Mutating a nanobody against a PD(D/E)XK endonuclease domain

The target, from a PD(D/E)XK endonuclease domain-containing protein of Candidatus Nitrosopelagicus sp.: MSEKENSKQITGNAGLFYASYQLAKRGWNVLPTSRNSKGPDLFIYSQDGKKMYKIQVKALSKHNHINPGKMDSWLMNDIIIICTNVYSNPEIYIGKPKQFTVNKHGWIQKDSYTKFKDNWKIIK

The starting nanobody: QVQLQESGGGLVQAGGSLRLSCVASGRTISDDTSVWFRQAPGKERKFVAAIYETSTKYAESVKGRFTISRDNAKNTVHLQMNSLKPEDTAVYYCHSFDPKTNDQYWGKGTQVTVSS

Co-folded model of the target and the binder:
């Protein structure tokens, strides 16, 4: 595995674990999916089972543009969590898939999602 | 009509074991998230364990003692409960979550009573 591929996997795992920690301390049961899963990165459940969310986590080493990937997969999720600066002071941005603006090149620009910082109120 | 039917509950002495089963009919649950919840008398319903594909999650109070598994050929979810304690006394509910539709299905529950 190349050094670049290892770095992407480590970054992805760091963001996934950080997002999972933040969800768990807020009282959610967090069920990660396998790498080969066809679905979201996380399923989360409230303790009483009344609330469930499908979550995709996008992790970055710095604050940068986001590639949503295939829109069918993106839109399948209830919540998108973007985790930036995963190796220093991680920051969390939270939105529903359709709330993110995808530009003509297929990217979500780094300045377009800053408004979702710490938007934990939509996960309740 | 979709139904989840739990079985395998009963009375057992502390330290004993029980195996709960949840048989689904009316839909195939192999692609669902399957969850066990429990509710003690006068208490809120609480998460026990979940399984999706090969991933599992357990409540801290049951970790190491309970094992969730799924038999897709029989459309059945199991909860193996070992080293049972009186605190495990509750009605245990099977739950299935369809991630494609967000539909939820609940069983009627099975009583587990652990005597000291």
């Amino acid at each position: 595995m190349s050094e670049k591929e290892n770095s992407k996997q480590i970054t992805g795992n760091a963001g996934l674990f950080y997002a999972s920690y933040q969800l768990a301390k807020r009282g959610w049961n967090v069920l990660p999916t396998s790498r080969n899963s066809k679905g979201p990165d996380l399923f989360i459940y409230s303790q009483d089972g009344k609330k469930m969310y499908k979550i995709q986590v996008k992790a970055l080493s710095k604050h940068n543009h986001i590639n949503p990937g295939k829109m069918d997969s993106w839109l399948m999720n209830d919540i998108i969590i973007i985790c930036t600066n995963v190796y220093s002071n991680p920051e969390i941005y939270i939105g529903k898939p359709k709330q993110f603006t995808v530009n003509k090149h297929g990217w979500i620009q780094k300045d377009s999602y800053t408004k979702f910082k710490d938007n934990w109120k939509i996960i309740k | 009509q979709v139904q989840l039917q739990e079985s395998g509950g009963g009375l057992v002495q502390a330290g004993g074991s029980l195996r709960l089963s949840c048989v689904a009919s009316g839909r195939t649950i192999s692609d669902d998230t399957s969850v066990w919840f429990r509710q003690a008398p006068g208490k809120e319903r609480k998460f026990v364990a979940a399984i999706y594909e090969t991933s599992t999650k357990y409540a801290e109070s049951v970790k190491g003692r309970f094992t969730i598994s799924r038999d897709n050929a029989k459309n059945t979810v199991h909860l193996q409960m070992n080293s049972l304690k009186p605190e495990d006394t509750a009605v245990y509910y099977c739950h299935s979550f369809d991630p494609k539709t967000n539909d939820q299905y609940w069983g009627k529950g099975t009583q587990v009573t652990v005597s000291s």

The site centers on target strands bearing L31, F43, Y45, M52 and K54, together with neighboring loops. All three binder CDRs and part of the framework meet it. Residues are numbered sequentially along each chain, without an antibody scheme. Every structure and binding effect here is computed, not measured. Each mutant is compared with the parent, the best design so far.

Consider I51->L with Y52->V in CDR2. Binder I51 grazes target L31, and Y52 rests against target L31, T33 and F43. Does the pair raise, lower, or preserve predicted binding?

Prediction: Lowers it sharply, and no reliable pose emerges. Valine probably cannot cover the surface that the tyrosine ring does, but the two mutations share the result.

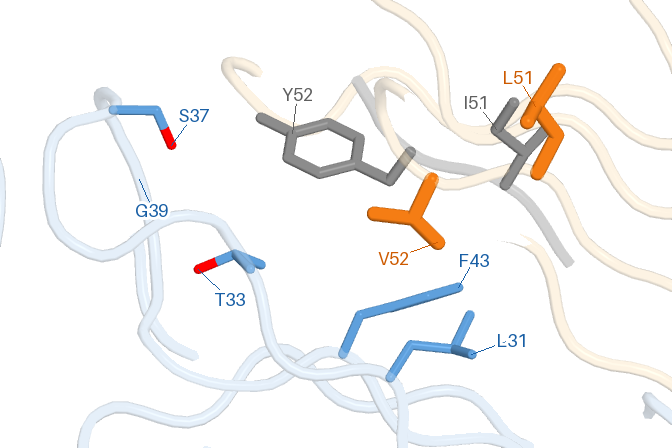
I51->L and Y52->V near target L31, T33 and F43, with old side chains gray, new ones orange and target residues blue. Dashes in these pictures mark polar contacts in a single prediction; the discussion ignores those that don't recur across predictions.

Binder N102, in CDR3, hydrogen-bonds to target K54 and D78. Does N102->D render the binder less effective in the model?

Prediction: No, far more effective. D102 forms a salt bridge with K54, and binder T33 gains contact with target F43. Aspartate keeps asparagine's shape while adding a negative charge, and attraction to the lysine apparently outweighs repulsion from nearby D78. This mutant becomes the parent.

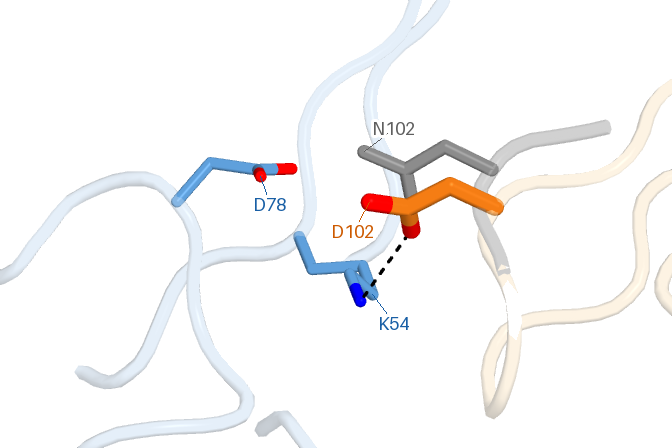
N102->D beside target K54 and D78.

Binder K57, in CDR2, lies against target V30. Does the K57->Y mutant lose predicted affinity?

Prediction: Yes, a great deal is lost, and the model finds no convincing placement. The mutation trades a flexible, charged chain for a ring, but the contacts do not explain why this parent takes it badly.

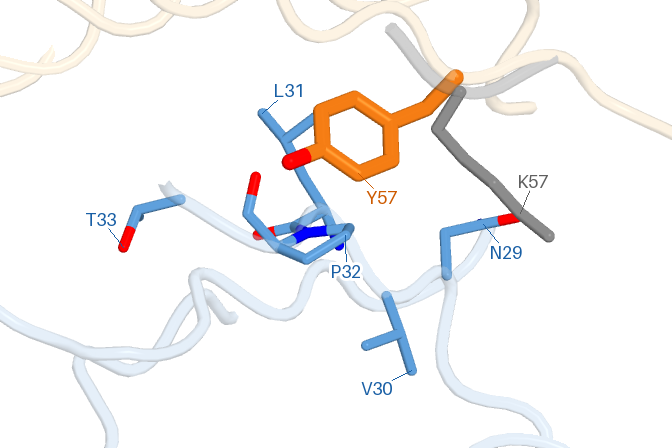
K57->Y overlaid on the parent's pose, near target N29, V30 and L31.

Consider S55->Y. Binder S55, in CDR2, hydrogen-bonds to the backbone of target P32. Does the mutation raise, lower, or preserve modelled binding?

Prediction: Lowers it greatly, leaving the pose uncertain. Serine holds its hydroxyl close to the main chain. Tyrosine carries one much farther out, so it probably cannot make the same bond and may crowd the site.

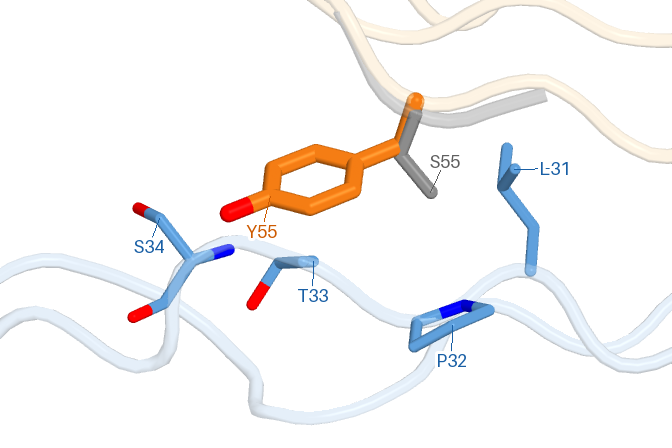
S55->Y overlaid on the parent's pose, near target P32, T33 and S34.

Binder F97, in CDR3, nestles against target F43, M52 and K54. Is F97->E expected to render the binder less effective?

Prediction: Yes, far less effective, with no dependable pose. Glutamate could in principle pair with K54, but it likely sacrifices the ring's packing and places a charge against nonpolar F43 and M52.

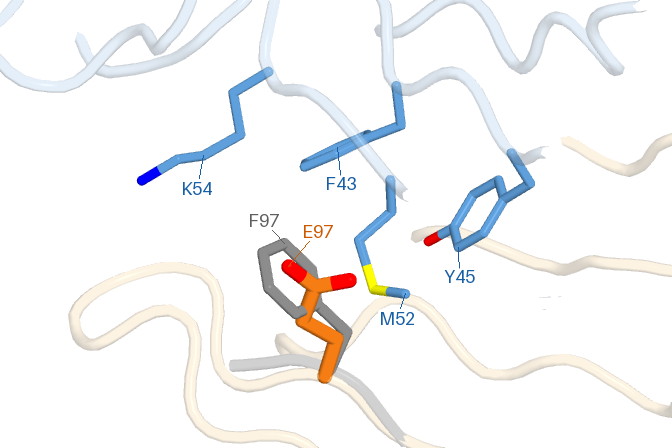
F97->E overlaid on the parent's pose, near target F43, M52 and K54.

Binder D102 pairs with target K54 and sits close to target D78. Does the D102->Y mutant lose computed affinity?

Prediction: Yes, the loss is large, and the binder cannot be placed with confidence. Tyrosine cannot form the salt bridge, and its bulk may fit poorly between these charged residues.

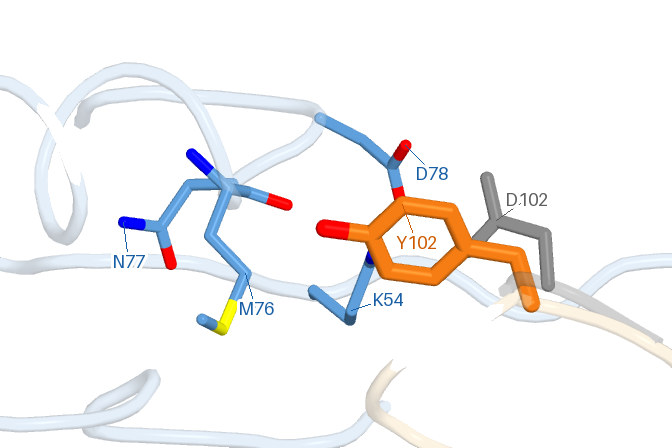
D102->Y overlaid on the parent's pose, near target K54, M76 and D78.

Consider Y52->S, which replaces the binder ring lying on target L31, T33 and F43. Does it raise, lower, or preserve predicted binding?

Prediction: Lowers it steeply, and no trustworthy complex forms. Serine keeps a hydroxyl but none of the ring. With I51 unchanged this time, the result suggests that the tyrosine's broad packing surface matters in its own right.

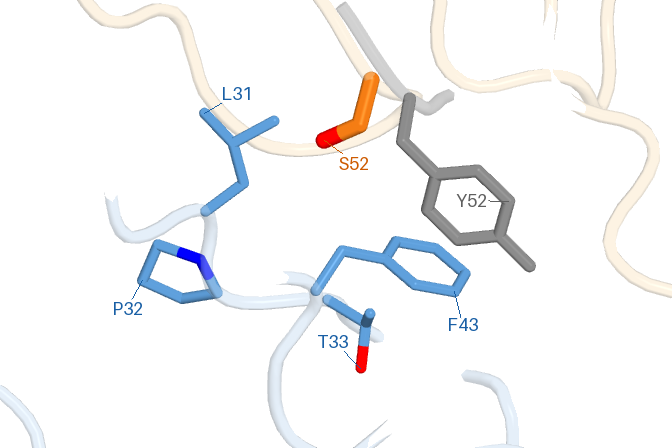
Y52->S near target L31, T33 and F43.

Binder V35, in CDR1, sits against target Y45. Does V35->Y render the binder less effective in the model?

Prediction: Yes, much less effective, and the pose is unresolved. Two tyrosines can stack when they have room, but the space valine fills here is probably too tight for a ring.

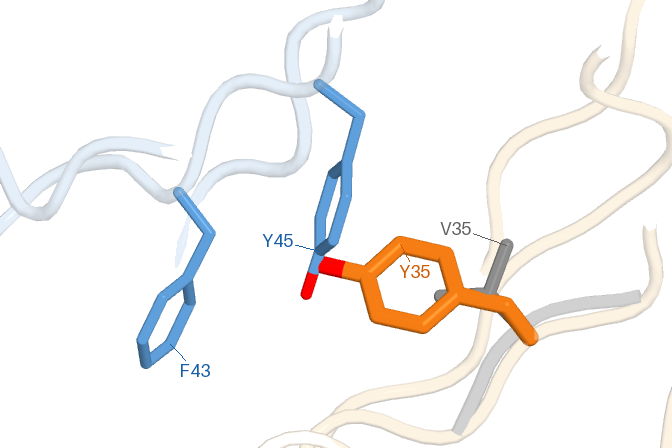
V35->Y overlaid on the parent's pose, near target F43 and Y45.

Binder F97 contacts target F43, M52 and K54. Does the F97->L mutant lose predicted affinity?

Prediction: Yes, it drops heavily, with no credible placement. Leucine is nonpolar yet fares badly, as glutamate does, so hydrophobicity alone seems insufficient. The position probably needs the reach and flat face of phenylalanine.

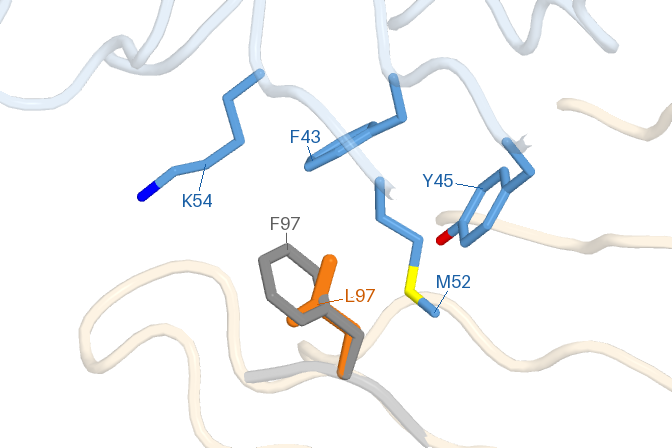
F97->L near target F43, M52 and K54.

Consider Y52->N, at the binder position that covers target L31, T33 and F43. Does it raise, lower, or preserve modelled binding?

Prediction: Lowers it by a wide margin, without a reliable pose. The amide is planar and can hydrogen-bond, but it is short and polar. Like valine and serine, it probably leaves this largely nonpolar patch poorly covered.

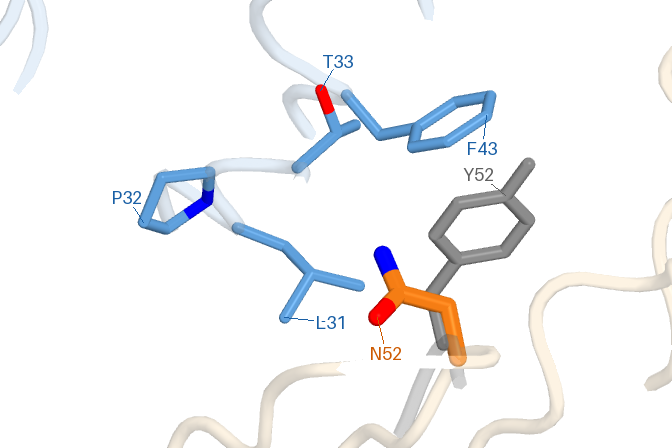
Y52->N overlaid on the parent's pose, near target L31, T33 and F43.

Binder D102 makes a salt bridge with target K54, near target D78. Is D102->F expected to render the binder less effective?

Prediction: Yes, far less effective, and the model settles on no clear arrangement. Phenylalanine offers neither charged neighbor a polar partner. Together with the tyrosine result, this suggests that a ring is a poor match here.

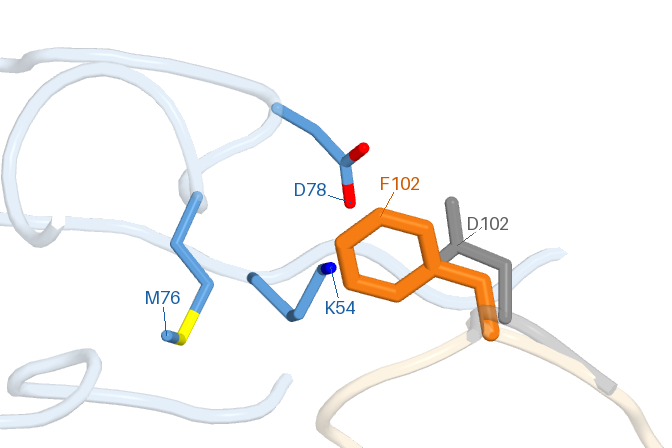
D102->F overlaid on the parent's pose, near target K54, M76 and D78.

Binder V35 touches target Y45, while binder F97 touches target F43, M52 and K54. Does the mutant carrying V35->Y and F97->W lose computed affinity?

Prediction: Yes, much is lost, and its position on the target is uncertain. Both mutations add bulk and may overfill the interface. Since V35->Y does badly alone, this mutant says little about tryptophan at 97.

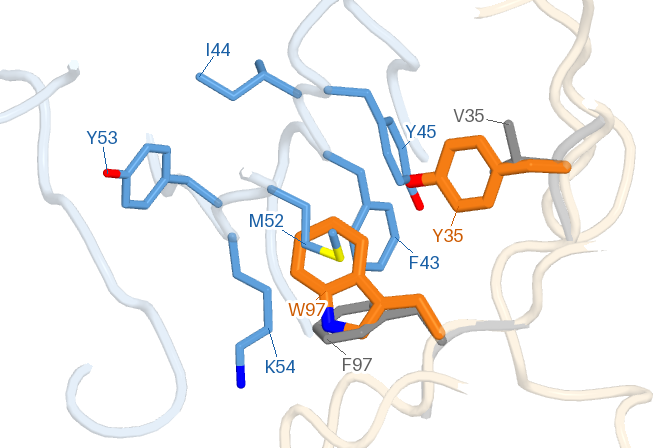
V35->Y and F97->W overlaid on the parent's pose, near target F43, Y45, M52 and K54.

Consider D102->Q, which replaces the binder's charged partner for target K54, next to target D78. Does it raise, lower, or preserve predicted binding?

Prediction: Lowers it greatly, with no convincing pose. Glutamine can hydrogen-bond but has no charge. The starting asparagine is also neutral and does dock, so glutamine's extra length may contribute as well.

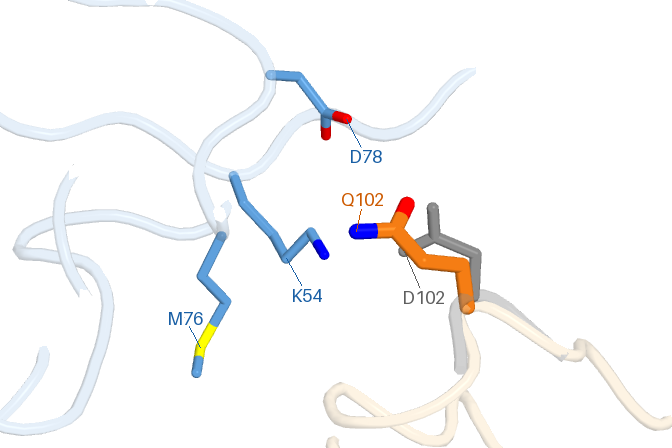
D102->Q overlaid on the parent's pose, near target K54, M76 and D78.

Binder V35 makes nonpolar contact with target Y45. Does V35->N render the binder less effective in the model?

Prediction: Yes, much less effective. The binder docks differently, with N35 hydrogen-bonding to target K54. A polar amide presumably suits the spot against Y45 poorly, and a new bond in a different pose need not make up for the contacts disturbed.

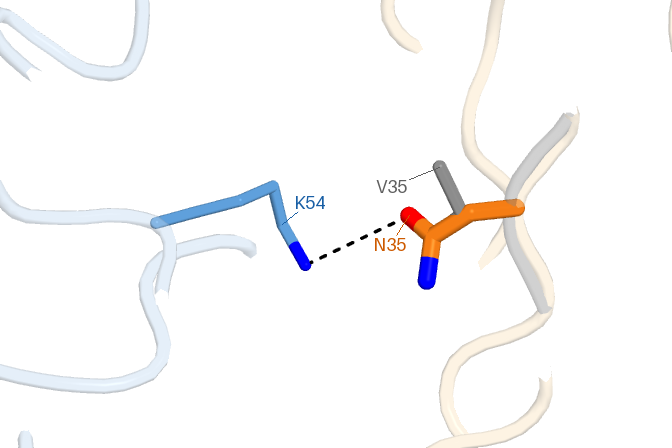
V35->N near target K54, with the parent overlaid on the mutant's pose.

Binder T56, in CDR2, only brushes target L31. Does the T56->I mutant lose predicted affinity?

Prediction: Yes, affinity is plainly lost, though less than in the preceding mutant. I56 still only skims L31, and binder T33 gains contact with that same leucine. These contacts do not account for the decline.

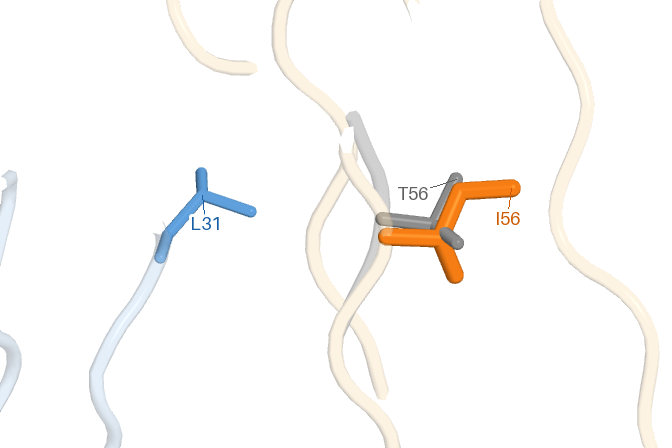
T56->I near target L31.

Consider T33->D with S55->N. Binder T33, in CDR1, touches target F43 and hydrogen-bonds to target Y45, while binder S55 bonds to the backbone of target P32. Does the pair raise, lower, or preserve modelled binding?

Prediction: Lowers it sharply, and no dependable pose remains. Aspartate may be costly to bury beside two aromatic rings, and asparagine may be too long for serine's bond. Either or both could be responsible.

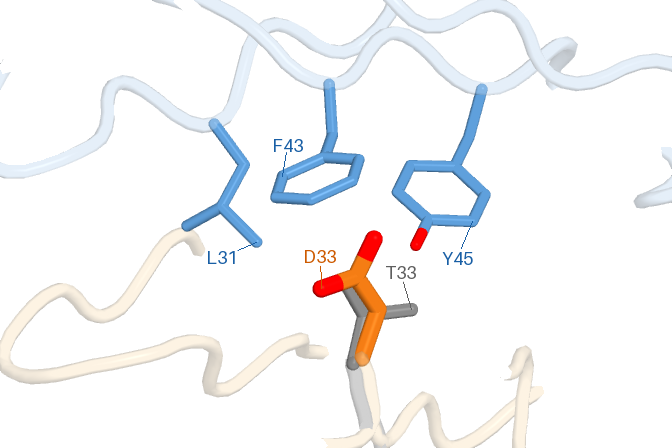
T33->D overlaid on the parent's pose, near target L31, F43 and Y45.

Binder P99, in CDR3, rests on target F43 and makes a backbone hydrogen bond to target K54. Is P99->W expected to render the binder less effective?

Prediction: No, more effective. W99 keeps both interactions and adds packing against target K38, G39, P40, K54 and M76. Elsewhere, binder E53 gains a hydrogen bond to target S37, and binder K57 reaches target N29. The large indole ring likely covers surface that proline leaves unused. This mutant, with D102 and W99, becomes the parent.

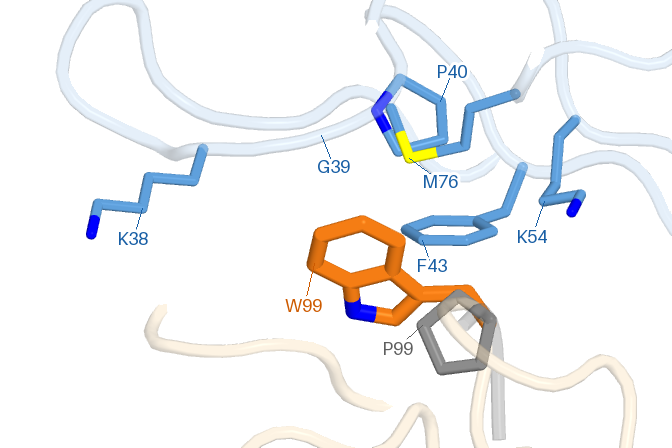
P99->W among target K38, G39, P40, F43, K54 and M76.

Binder T33 meets target F43 and Y45, while binder W99 spans target K38 to P40, F43, K54 and M76. Does the mutant carrying T33->W and W99->V lose computed affinity?

Prediction: Yes, the loss is large, and no reliable placement is found. Valine probably gives up much of the packing at 99, and tryptophan may crowd the target's rings at 33. The two effects cannot be separated.

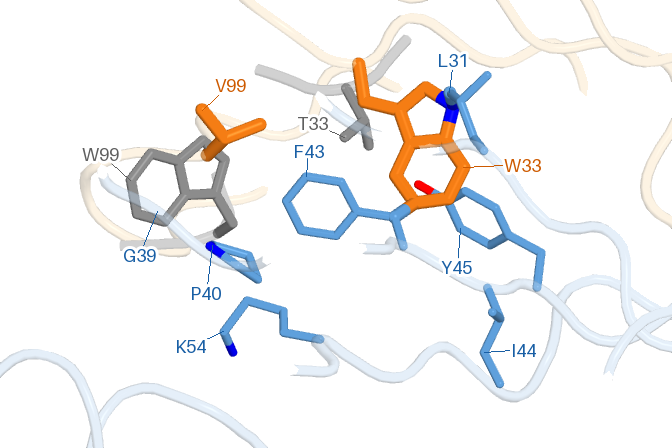
T33->W and W99->V near target P40, F43, Y45 and K54.

Consider T33->V with K57->Y. Binder T33 touches target F43 and hydrogen-bonds to target Y45, and binder K57 lies against target N29 and V30. Does the pair raise, lower, or preserve predicted binding?

Prediction: Raises it, and both mutations are kept. V33 gives up the hydrogen bond and packs against both F43 and Y45. Y57 contacts N29, V30 and now target L31, which binder Y52 no longer touches, while binder H95 gains contact with Y45. Valine has threonine's shape with a methyl replacing the hydroxyl, which plausibly suits the aromatic surface. Yet K57->Y alone does badly in the earlier parent, so its effect seems to depend on V33, W99 or both. Neither new mutation can be credited alone.

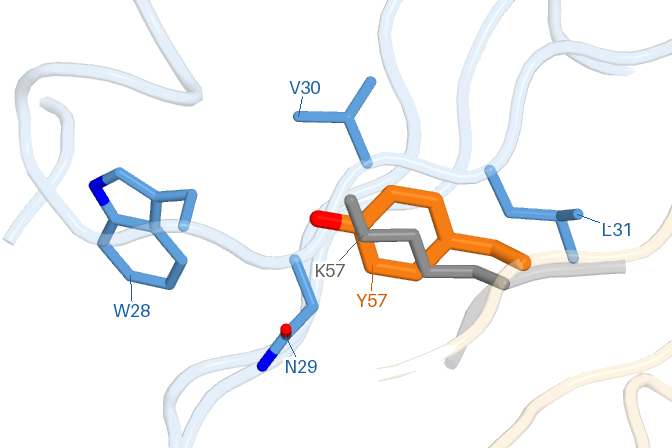
K57->Y near target N29, V30 and L31.

The best design carries T33->V, K57->Y, P99->W and N102->D. It is predicted to bind far better than the starting nanobody, with a confidently modelled interface.

Its sequence: QVQLQESGGGLVQAGGSLRLSCVASGRTISDDVSVWFRQAPGKERKFVAAIYETSTYYAESVKGRFTISRDNAKNTVHLQMNSLKPEDTAVYYCHSFDWKTDDQYWGKGTQVTVSS

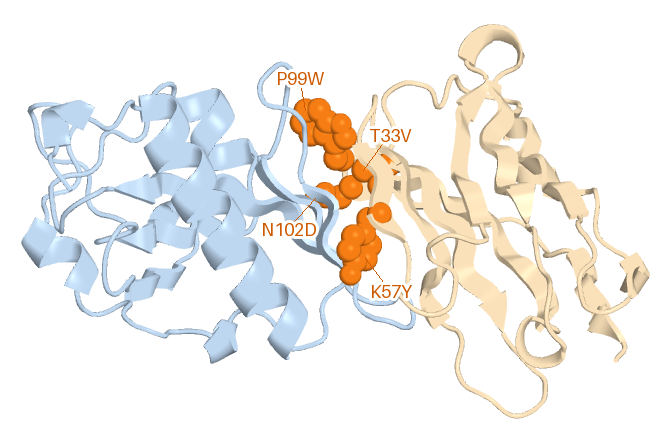
The final complex, with the target pale blue, the binder pale orange and side chains that differ from the start as orange spheres.

The predictions favor a binder that covers the target's nonpolar patch with closely fitted side chains. Binder Y52, F97 and W99 all put rings against target F43, and W99 extends to the target's K38 to P40 loop and M76. Compact valines at binder 33 and 35 suit target Y45. Binder Y57 covers target N29 to L31, but is favored only in the company of V33 and W99.

Among the polar contacts, the predictions favor a short, negative aspartate at binder 102 for target K54, and a small serine at 55 for the backbone of target P32. Framework F37, R45 and F47 hold the target's Q47 to G49 loop in the final model, though no mutant tests them.

The predictions disfavor smaller side chains at binder 52 and 97, a ring or glutamine at 102, tyrosine or asparagine at 35, tyrosine at 55 and isoleucine at 56. Aspartate and tryptophan at 33 are also suspect, although each appears only alongside another mutation.